# Fitting a minibinder to a helical protein surface

A phenylalanine stands out from a helix of the target, 2-(5''-triphosphoribosyl)-3'-dephosphocoenzyme-A synthase from Pseudomonadota, in a site that mixes nonpolar side chains with several arginines. An 86-residue minibinder is modelled against this surface. Every structure and binding effect described here is computed, not measured.

Target sequence: MGSAQQVANTAGELAKLPDDAAPKVFSKGLCATHRYRVPGAREEAQQAFPHVMQRALPQLRLSRLNGSSEAQARLDALMAIMTSLTDTCVLSRAGLKGLDAMQDGARAVLNAGGTAHPAGQLALAALDRQMLALNASPGGAADLLAATLFLDRIESPYFKH

Starting binder: MSKLQAAVIIAVVMLFIVGLSDLIAEGKVSKEEEKEYEKEIKELKYKLPKKYQKKVEKNIDKISNLNLDTEEGIDSLIEIGEEIIS

A model of the two together, with the target as the first chain:
Amino acid sequence: MGSAQQVANTAGELAKLPDDAAPKVFSKGLCATHRYRVPGAREEAQQAFPHVMQRALPQLRLSRLNGSSEAQARLDALMAIMTSLTDTCVLSRAGLKGLDAMQDGARAVLNAGGTAHPAGQLALAALDRQMLALNASPGGAADLLAATLFLDRIESPYFKH
Amino acid sequence: MSKLQAAVIIAVVMLFIVGLSDLIAEGKVSKEEEKEYEKEIKELKYKLPKKYQKKVEKNIDKISNLNLDTEEGIDSLIEIGEEIIS
Repeated sequence: MGSAQQVANTAGELAKLPDDAAPKVFSKGLCATHRYRVPGAREEAQQAFPHVMQRALPQLRLSRLNGSSEAQARLDALMAIMTSLTDTCVLSRAGLKGLDAMQDGARAVLNAGGTAHPAGQLALAALDRQMLALNASPGGAADLLAATLFLDRIESPYFKH
Repeated sequence: MSKLQAAVIIAVVMLFIVGLSDLIAEGKVSKEEEKEYEKEIKELKYKLPKKYQKKVEKNIDKISNLNLDTEEGIDSLIEIGEEIIS
């Protein structure tokens, strides 16, 4: 583990990337990283899951209606969350630059027609490479996708079959 | 409480359990912070009708071991959630 990382920002107490330079007391980066995943989910729930209800679920269902496979529809829903989410895992790992890359890249995937289309698949591959290069993973967005899929299952008419 | 309202609370509780478990495994929480997060999880769980509370408690260990960065972990979360709400 190595290194100093830096931090941002508003959540201003969000830390930079993990760093073992002063592990004994705590690094602000390390503390902020692990403290924001749970509060992020709590904040979303307090607002009635706007990223789930207003973005992910509509996109998931639209992609299925347009003939996407389930895997493609799930990826499109993940992209829909990523377009606007302040993902604290990404922010803590890669700062505002990583957050911008995530949001812009996800928007590019959807603007290209989603992951069922070749242009969308190229955009997704580009986003994946960029996120890997920034050592960023959208853990907050993945959490909300899981909640989206659970709620979709409960509301689906096929749930009771 | 409607079934959909219960499902929303169950989703939140499951996400908190997984998130706390991940933080504990990474060594990123103090014992005091761990107790505070556990208190928040309990408060949310207690908003559920008793039948769902018991099912959440029965599944805590399974939920805490999920890896939501994988498709298999996500599918498992959905299956556990269905069991709890059924």

That phenylalanine is target F150, which initially meets binder A7, A11, M14 and I78. Each step makes two replacements in the binder and is compared with the best design so far.

## Step 1

Do V8I and L15I reduce affinity for the target?

Result: Yes, predicted affinity decreases, and the starting design stays. On binder helix 1, position 8 still meets target F49 and L151, and position 15 still meets target D143. The binder shifts, but these unchanged partners leave the decline unexplained.

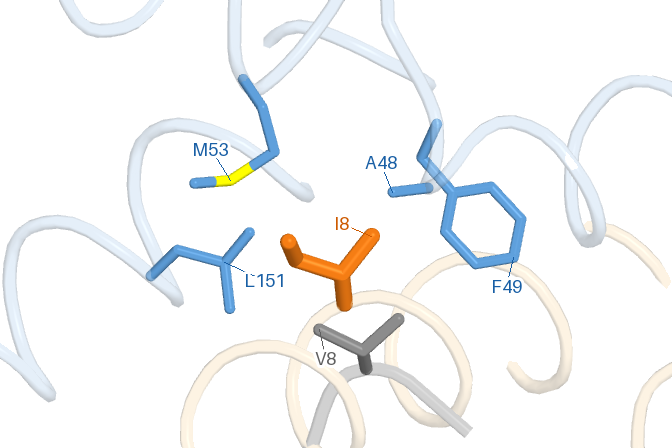
V8I, with the old side chain in gray, the new one in orange, and target A48, F49, M53 and L151 in blue. These views use one predicted model apiece and draw its polar contacts as dashes; the description keeps to bonds found in a majority of the models.

## Step 2

Should A7G and I78V go into the affinity-maturation round?

Result: Yes; they are predicted to boost binding, and both carry forward. Position 7 on helix 1 now only grazes target F150, while V78 on helix 4 keeps isoleucine's contacts with target L149, F150 and R153. Less bulk around the aromatic ring may let the binder settle more comfortably.

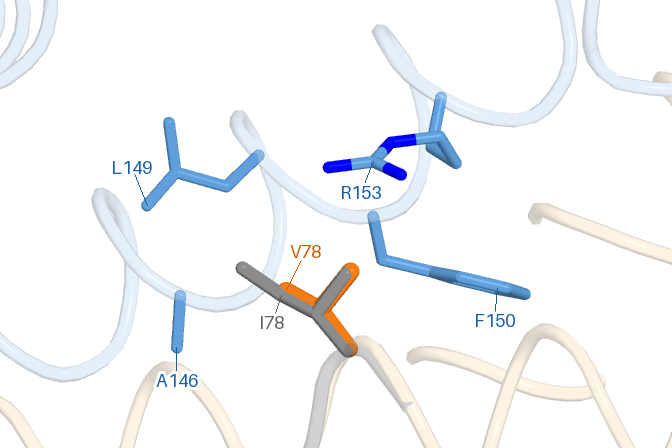
I78V beside target L149, F150 and R153, with the old binder laid onto the new pose.

## Step 3

Is V8M with S86Q an upgrade?

Result: Yes, a large predicted upgrade, and both are kept. Valine reaches target F49 and L151; the longer, flexible methionine adds target A48 and M53, plausibly filling this nonpolar patch better. Binder L4 also gains target M53. Position 86, at the binder's end, has no stable partner before or after.

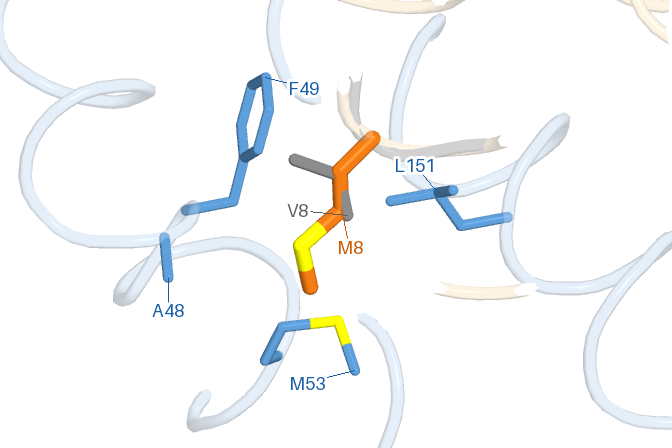
V8M among target A48, F49, M53 and L151, with the old binder laid onto the new pose.

## Step 4

Might the variant with M8V and N67R bind more poorly?

Result: Yes, much poorer binding is expected, so neither is kept. Returning to valine gives up target A48 and M53, while loop position 67 makes no lasting contact in either form. The lost reach at position 8 is the likelier cause.

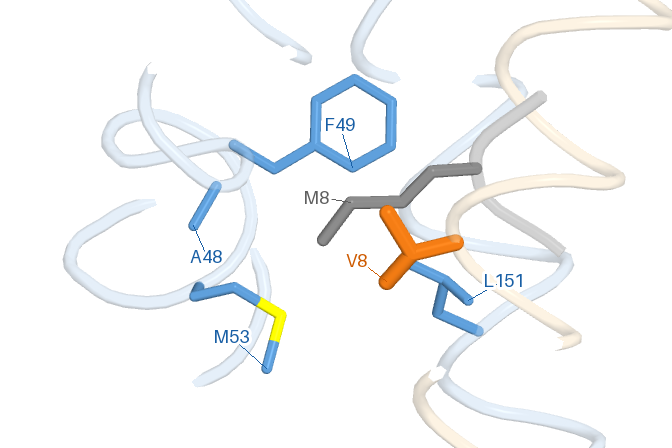
M8V beside target A48, F49, M53 and L151.

## Step 5

How do E26A and E40D affect binding?

Result: Unfavourably: modelled binding suffers, and the pair is dropped. Alanine on helix 1 loses glutamate's contact with target H34. On helix 2, the shorter aspartate keeps the salt bridge to target R42 but no longer lies against it. Either shortening could be responsible.

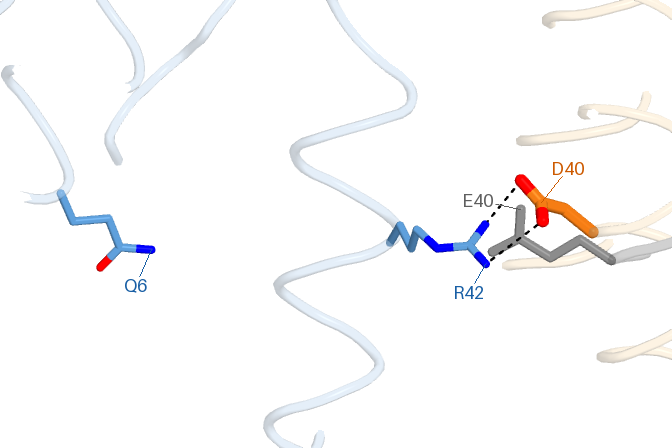
E40D near target Q6 and R42.

## Step 6

Do D22N and G81L reduce affinity?

Result: Yes, predicted affinity falls sharply, and both are discarded. Beforehand, binder D22 rests on target H34, and G81 on helix 4 just brushes target F150. The variant cannot be placed reliably, so its contacts are unknown. Leucine might crowd the ring where glycine leaves room, though losing the charge at position 22 could also matter.

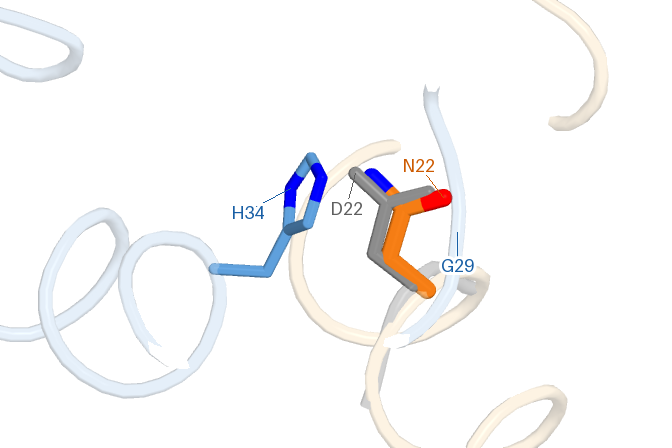
D22N near target G29 and H34, with the variant laid onto the earlier design's pose.

## Step 7

Should E40W and I74K go into affinity maturation?

Result: No; they are predicted to undermine binding. Tryptophan covers target V38 and R42 but forfeits glutamate's salt bridge. Lysine on helix 4 extends the contact from target A146 to L145 and L149, bringing a charge near nonpolar side chains. The broader contact may not repay these electrostatic costs.

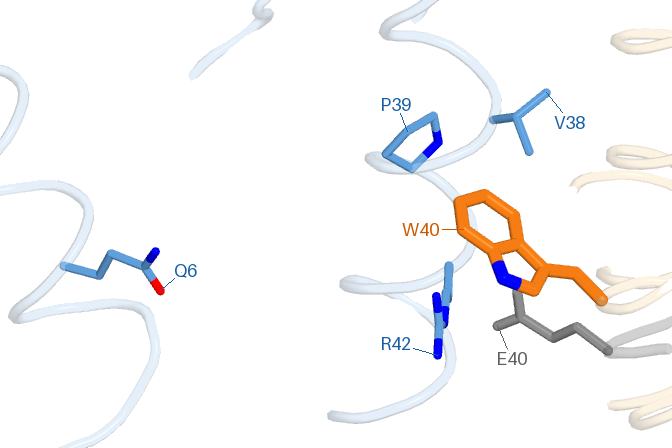
E40W beside target V38, P39 and R42.

## Step 8

Is L77F with E82A an upgrade?

Result: Yes, a predicted upgrade, and this becomes the best design so far. On helix 4, F77 keeps target A146 and adds target F150, which binder M14 releases. Position 82 trades its salt bridge with target R153 for contact with target F159, and binder E79 takes over the bridge. Gaining an aromatic contact while keeping the arginine paired may explain the benefit, but neither replacement is tested alone.

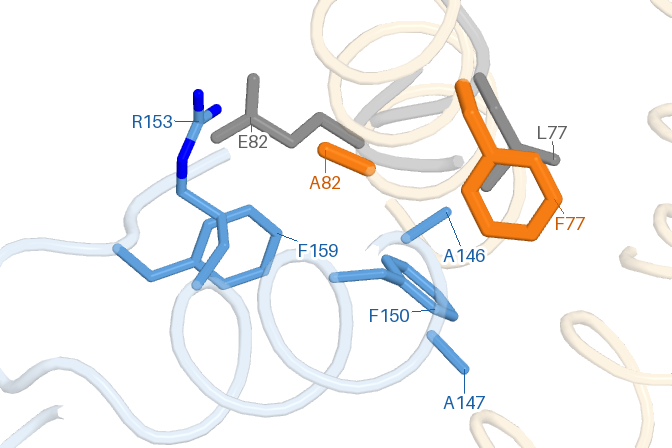
L77F and E82A with target A146, F150, R153 and F159.

## Step 9

Might L15I with K28L bind more poorly?

Result: No; binding is expected to be similar, and neither is adopted. Position 15 keeps target D143 but loses target A41. In a binder loop, L28 adds target C31 and retains the backbone hydrogen bond to target R35, which needs no lysine side chain. Gains and losses may cancel.

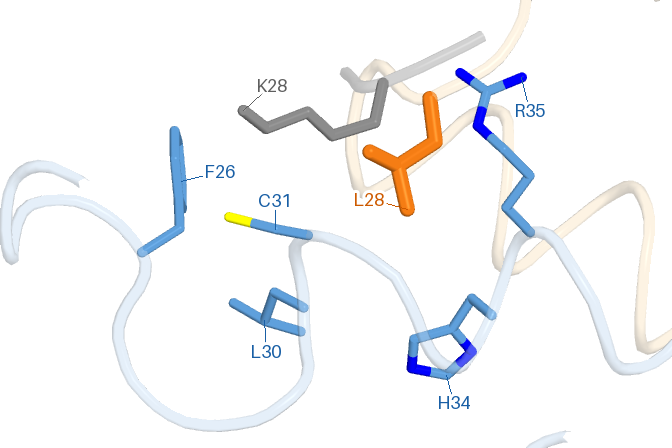
K28L near target C31, H34 and R35.

## Step 10

What is the effect of E26S and K28L?

Result: Neutral: computed binding is essentially unaltered, and the best design so far stands. Serine gives up glutamate's hydrogen bond to target H34 and its contact with target C31. L28 again reaches C31, perhaps compensating, although its backbone bond to target R35 is gone.

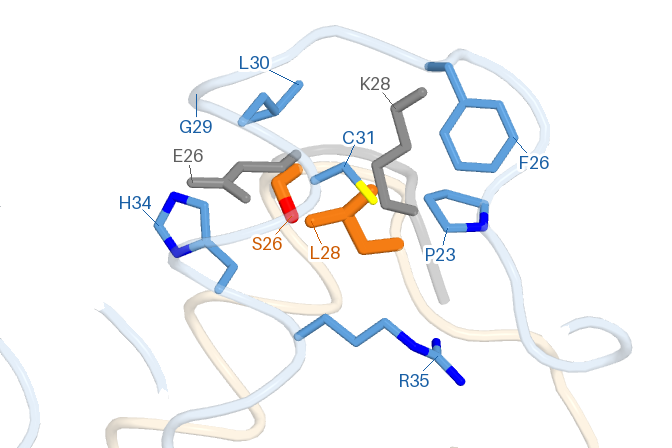
E26S and K28L around target C31, H34 and R35.

## Step 11

Do F16I and I74Y reduce affinity?

Result: No, predicted affinity seems steady, and the pair is not carried forward. On helix 1, the smaller I16 holds target V38 but loses target A41 and R42. Y74 keeps target A146, adds target L145 and L149, and hydrogen-bonds to the backbone of target A142. A ring gained in one place may offset a ring lost in another.

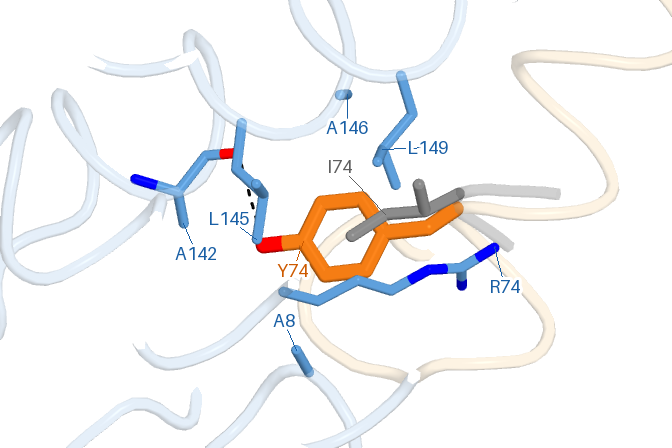
I74Y beside target A142, L145, A146 and L149.

## Step 12

Do M8V and V29I belong in the affinity-maturation round?

Result: No; they are predicted to weaken binding. Valine again falls short of target A48 and M53, and binder L4 loses M53 too. Loop position 29 gives up only a glancing contact with target R35. A second decline with a different companion replacement strengthens the case for methionine at position 8.

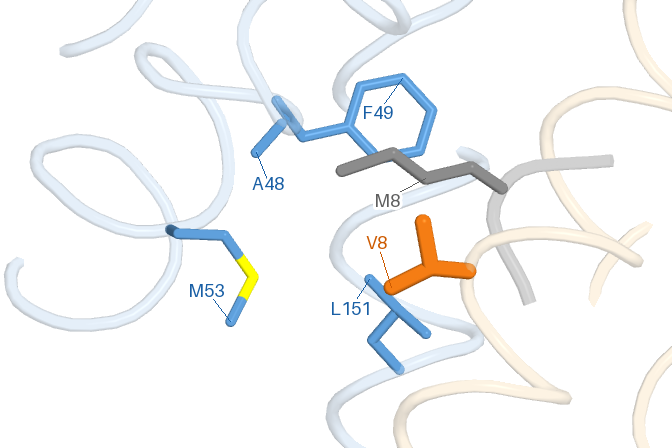
M8V with target A48, F49, M53 and L151.

## Step 13

Is V78L with E79D an upgrade?

Result: No, a predicted downgrade, so V78 and E79 stay. Leucine meets the same target L149, F150 and R153, and aspartate preserves the salt bridge to R153. Binder L4 loses target M53, but the local contacts offer no explanation. Extra bulk at position 78 may fit less well, which would agree with step 2.

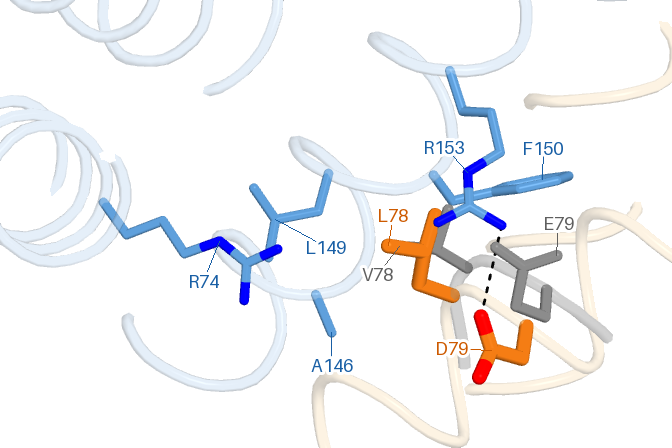
V78L and E79D against target L149, F150 and R153.

## Step 14

Might E33L with E71Q bind more poorly?

Result: Yes, poorer binding is expected, and both are set aside. Leucine on helix 2 cannot form glutamate's salt bridge with target R35, and binder D22 and E26 slip off target H34. Position 71 only skims target R74 either way, so the broken bridge is the more apparent cost.

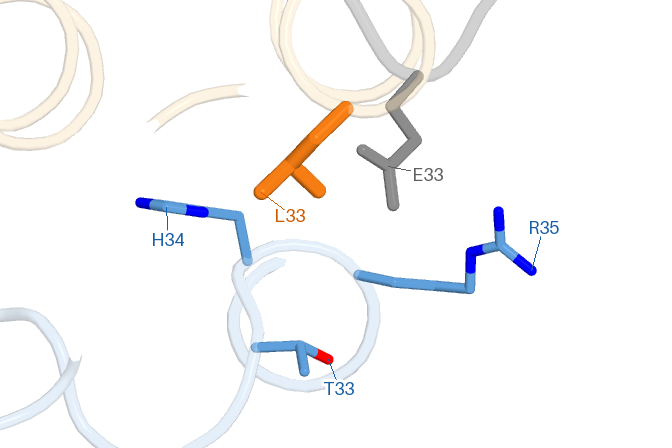
E33L near target T33, H34 and R35.

## Step 15

How do L15Y and E26Y affect binding?

Result: Very unfavourably: modelled binding suffers greatly, and neither is kept. Y15 retains target A41 and D143 and adds hydrogen bonds to the backbone of target D143 and A147. Y26 loses target C31 and H34, while binder L4, F16 and D22 also lose contacts. Since step 10 tolerates serine at position 26, poor accommodation of one or both rings seems likelier than loss of the glutamate alone.

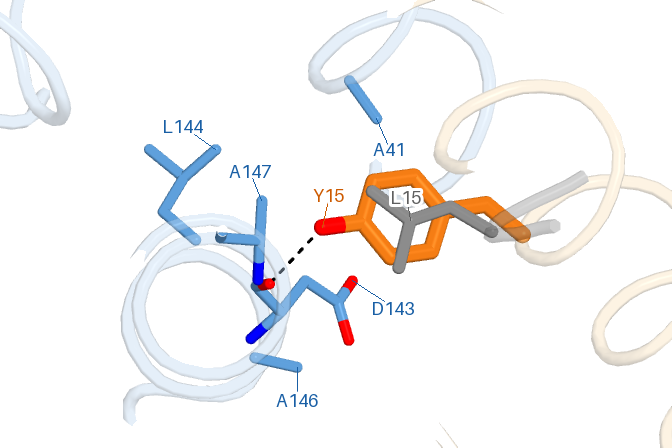
L15Y among target A41, D143 and A147.

## Step 16

Do D22Q and Q86S reduce affinity?

Result: No, predicted affinity holds about level, and the best design so far is unchanged. Position 22 leaves target H34 for a faint contact with target R37, and position 86 merely brushes the target's tail in either form. Neither original side chain appears essential.

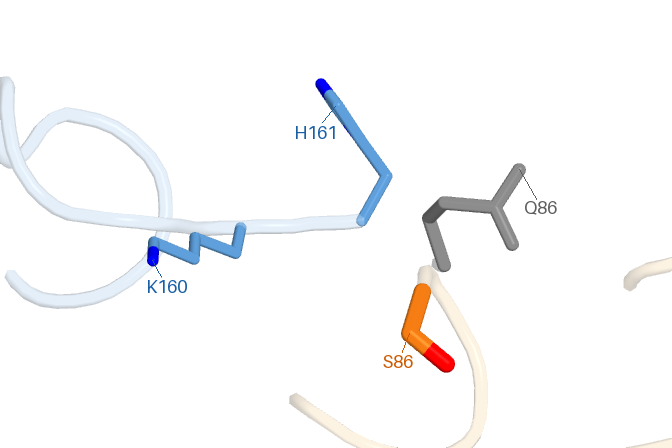
Q86S near target K160 and H161.

## Which design ranks highest?

The design from step 8 is best overall, with far better predicted binding than the start. It carries A7G, V8M, L77F, I78V, E82A and S86Q.

Final binder: MSKLQAGMIIAVVMLFIVGLSDLIAEGKVSKEEEKEYEKEIKELKYKLPKKYQKKVEKNIDKISNLNLDTEEGIDSFVEIGAEIIQ

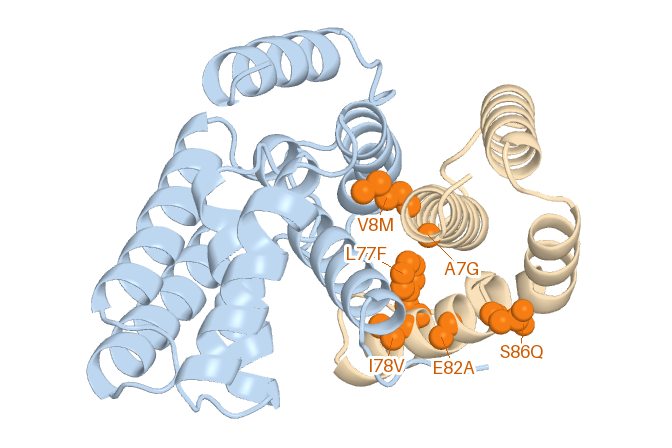
The final complex, with the target in pale blue, the binder in pale orange and side chains that differ from the start as orange spheres.

## What does this target want from a binder?

Because replacements come in pairs, preferences at single positions are inferences. The predictions most consistently favour a long, flexible, nonpolar side chain at binder position 8, where methionine spans target A48, F49, M53 and L151. Around target F150, they favour aromatic F77 with compact neighbours: G7, V78, G81 and A82. Binder L15 and F16 extend the nonpolar contact toward target A41.

The favoured design also pairs acidic side chains with target arginines: binder E33 with R35, E40 with R42, D69 with R37, D75 with R74 and E79 with R153. Binder positions 28 and 86 appear more forgiving.

The predictions argue against valine at position 8, removing the charge at 33 or 40, and placing lysine at 74. They also suggest caution with extra bulk at 15, 78 or 81, even where a larger side chain offers new hydrogen bonds.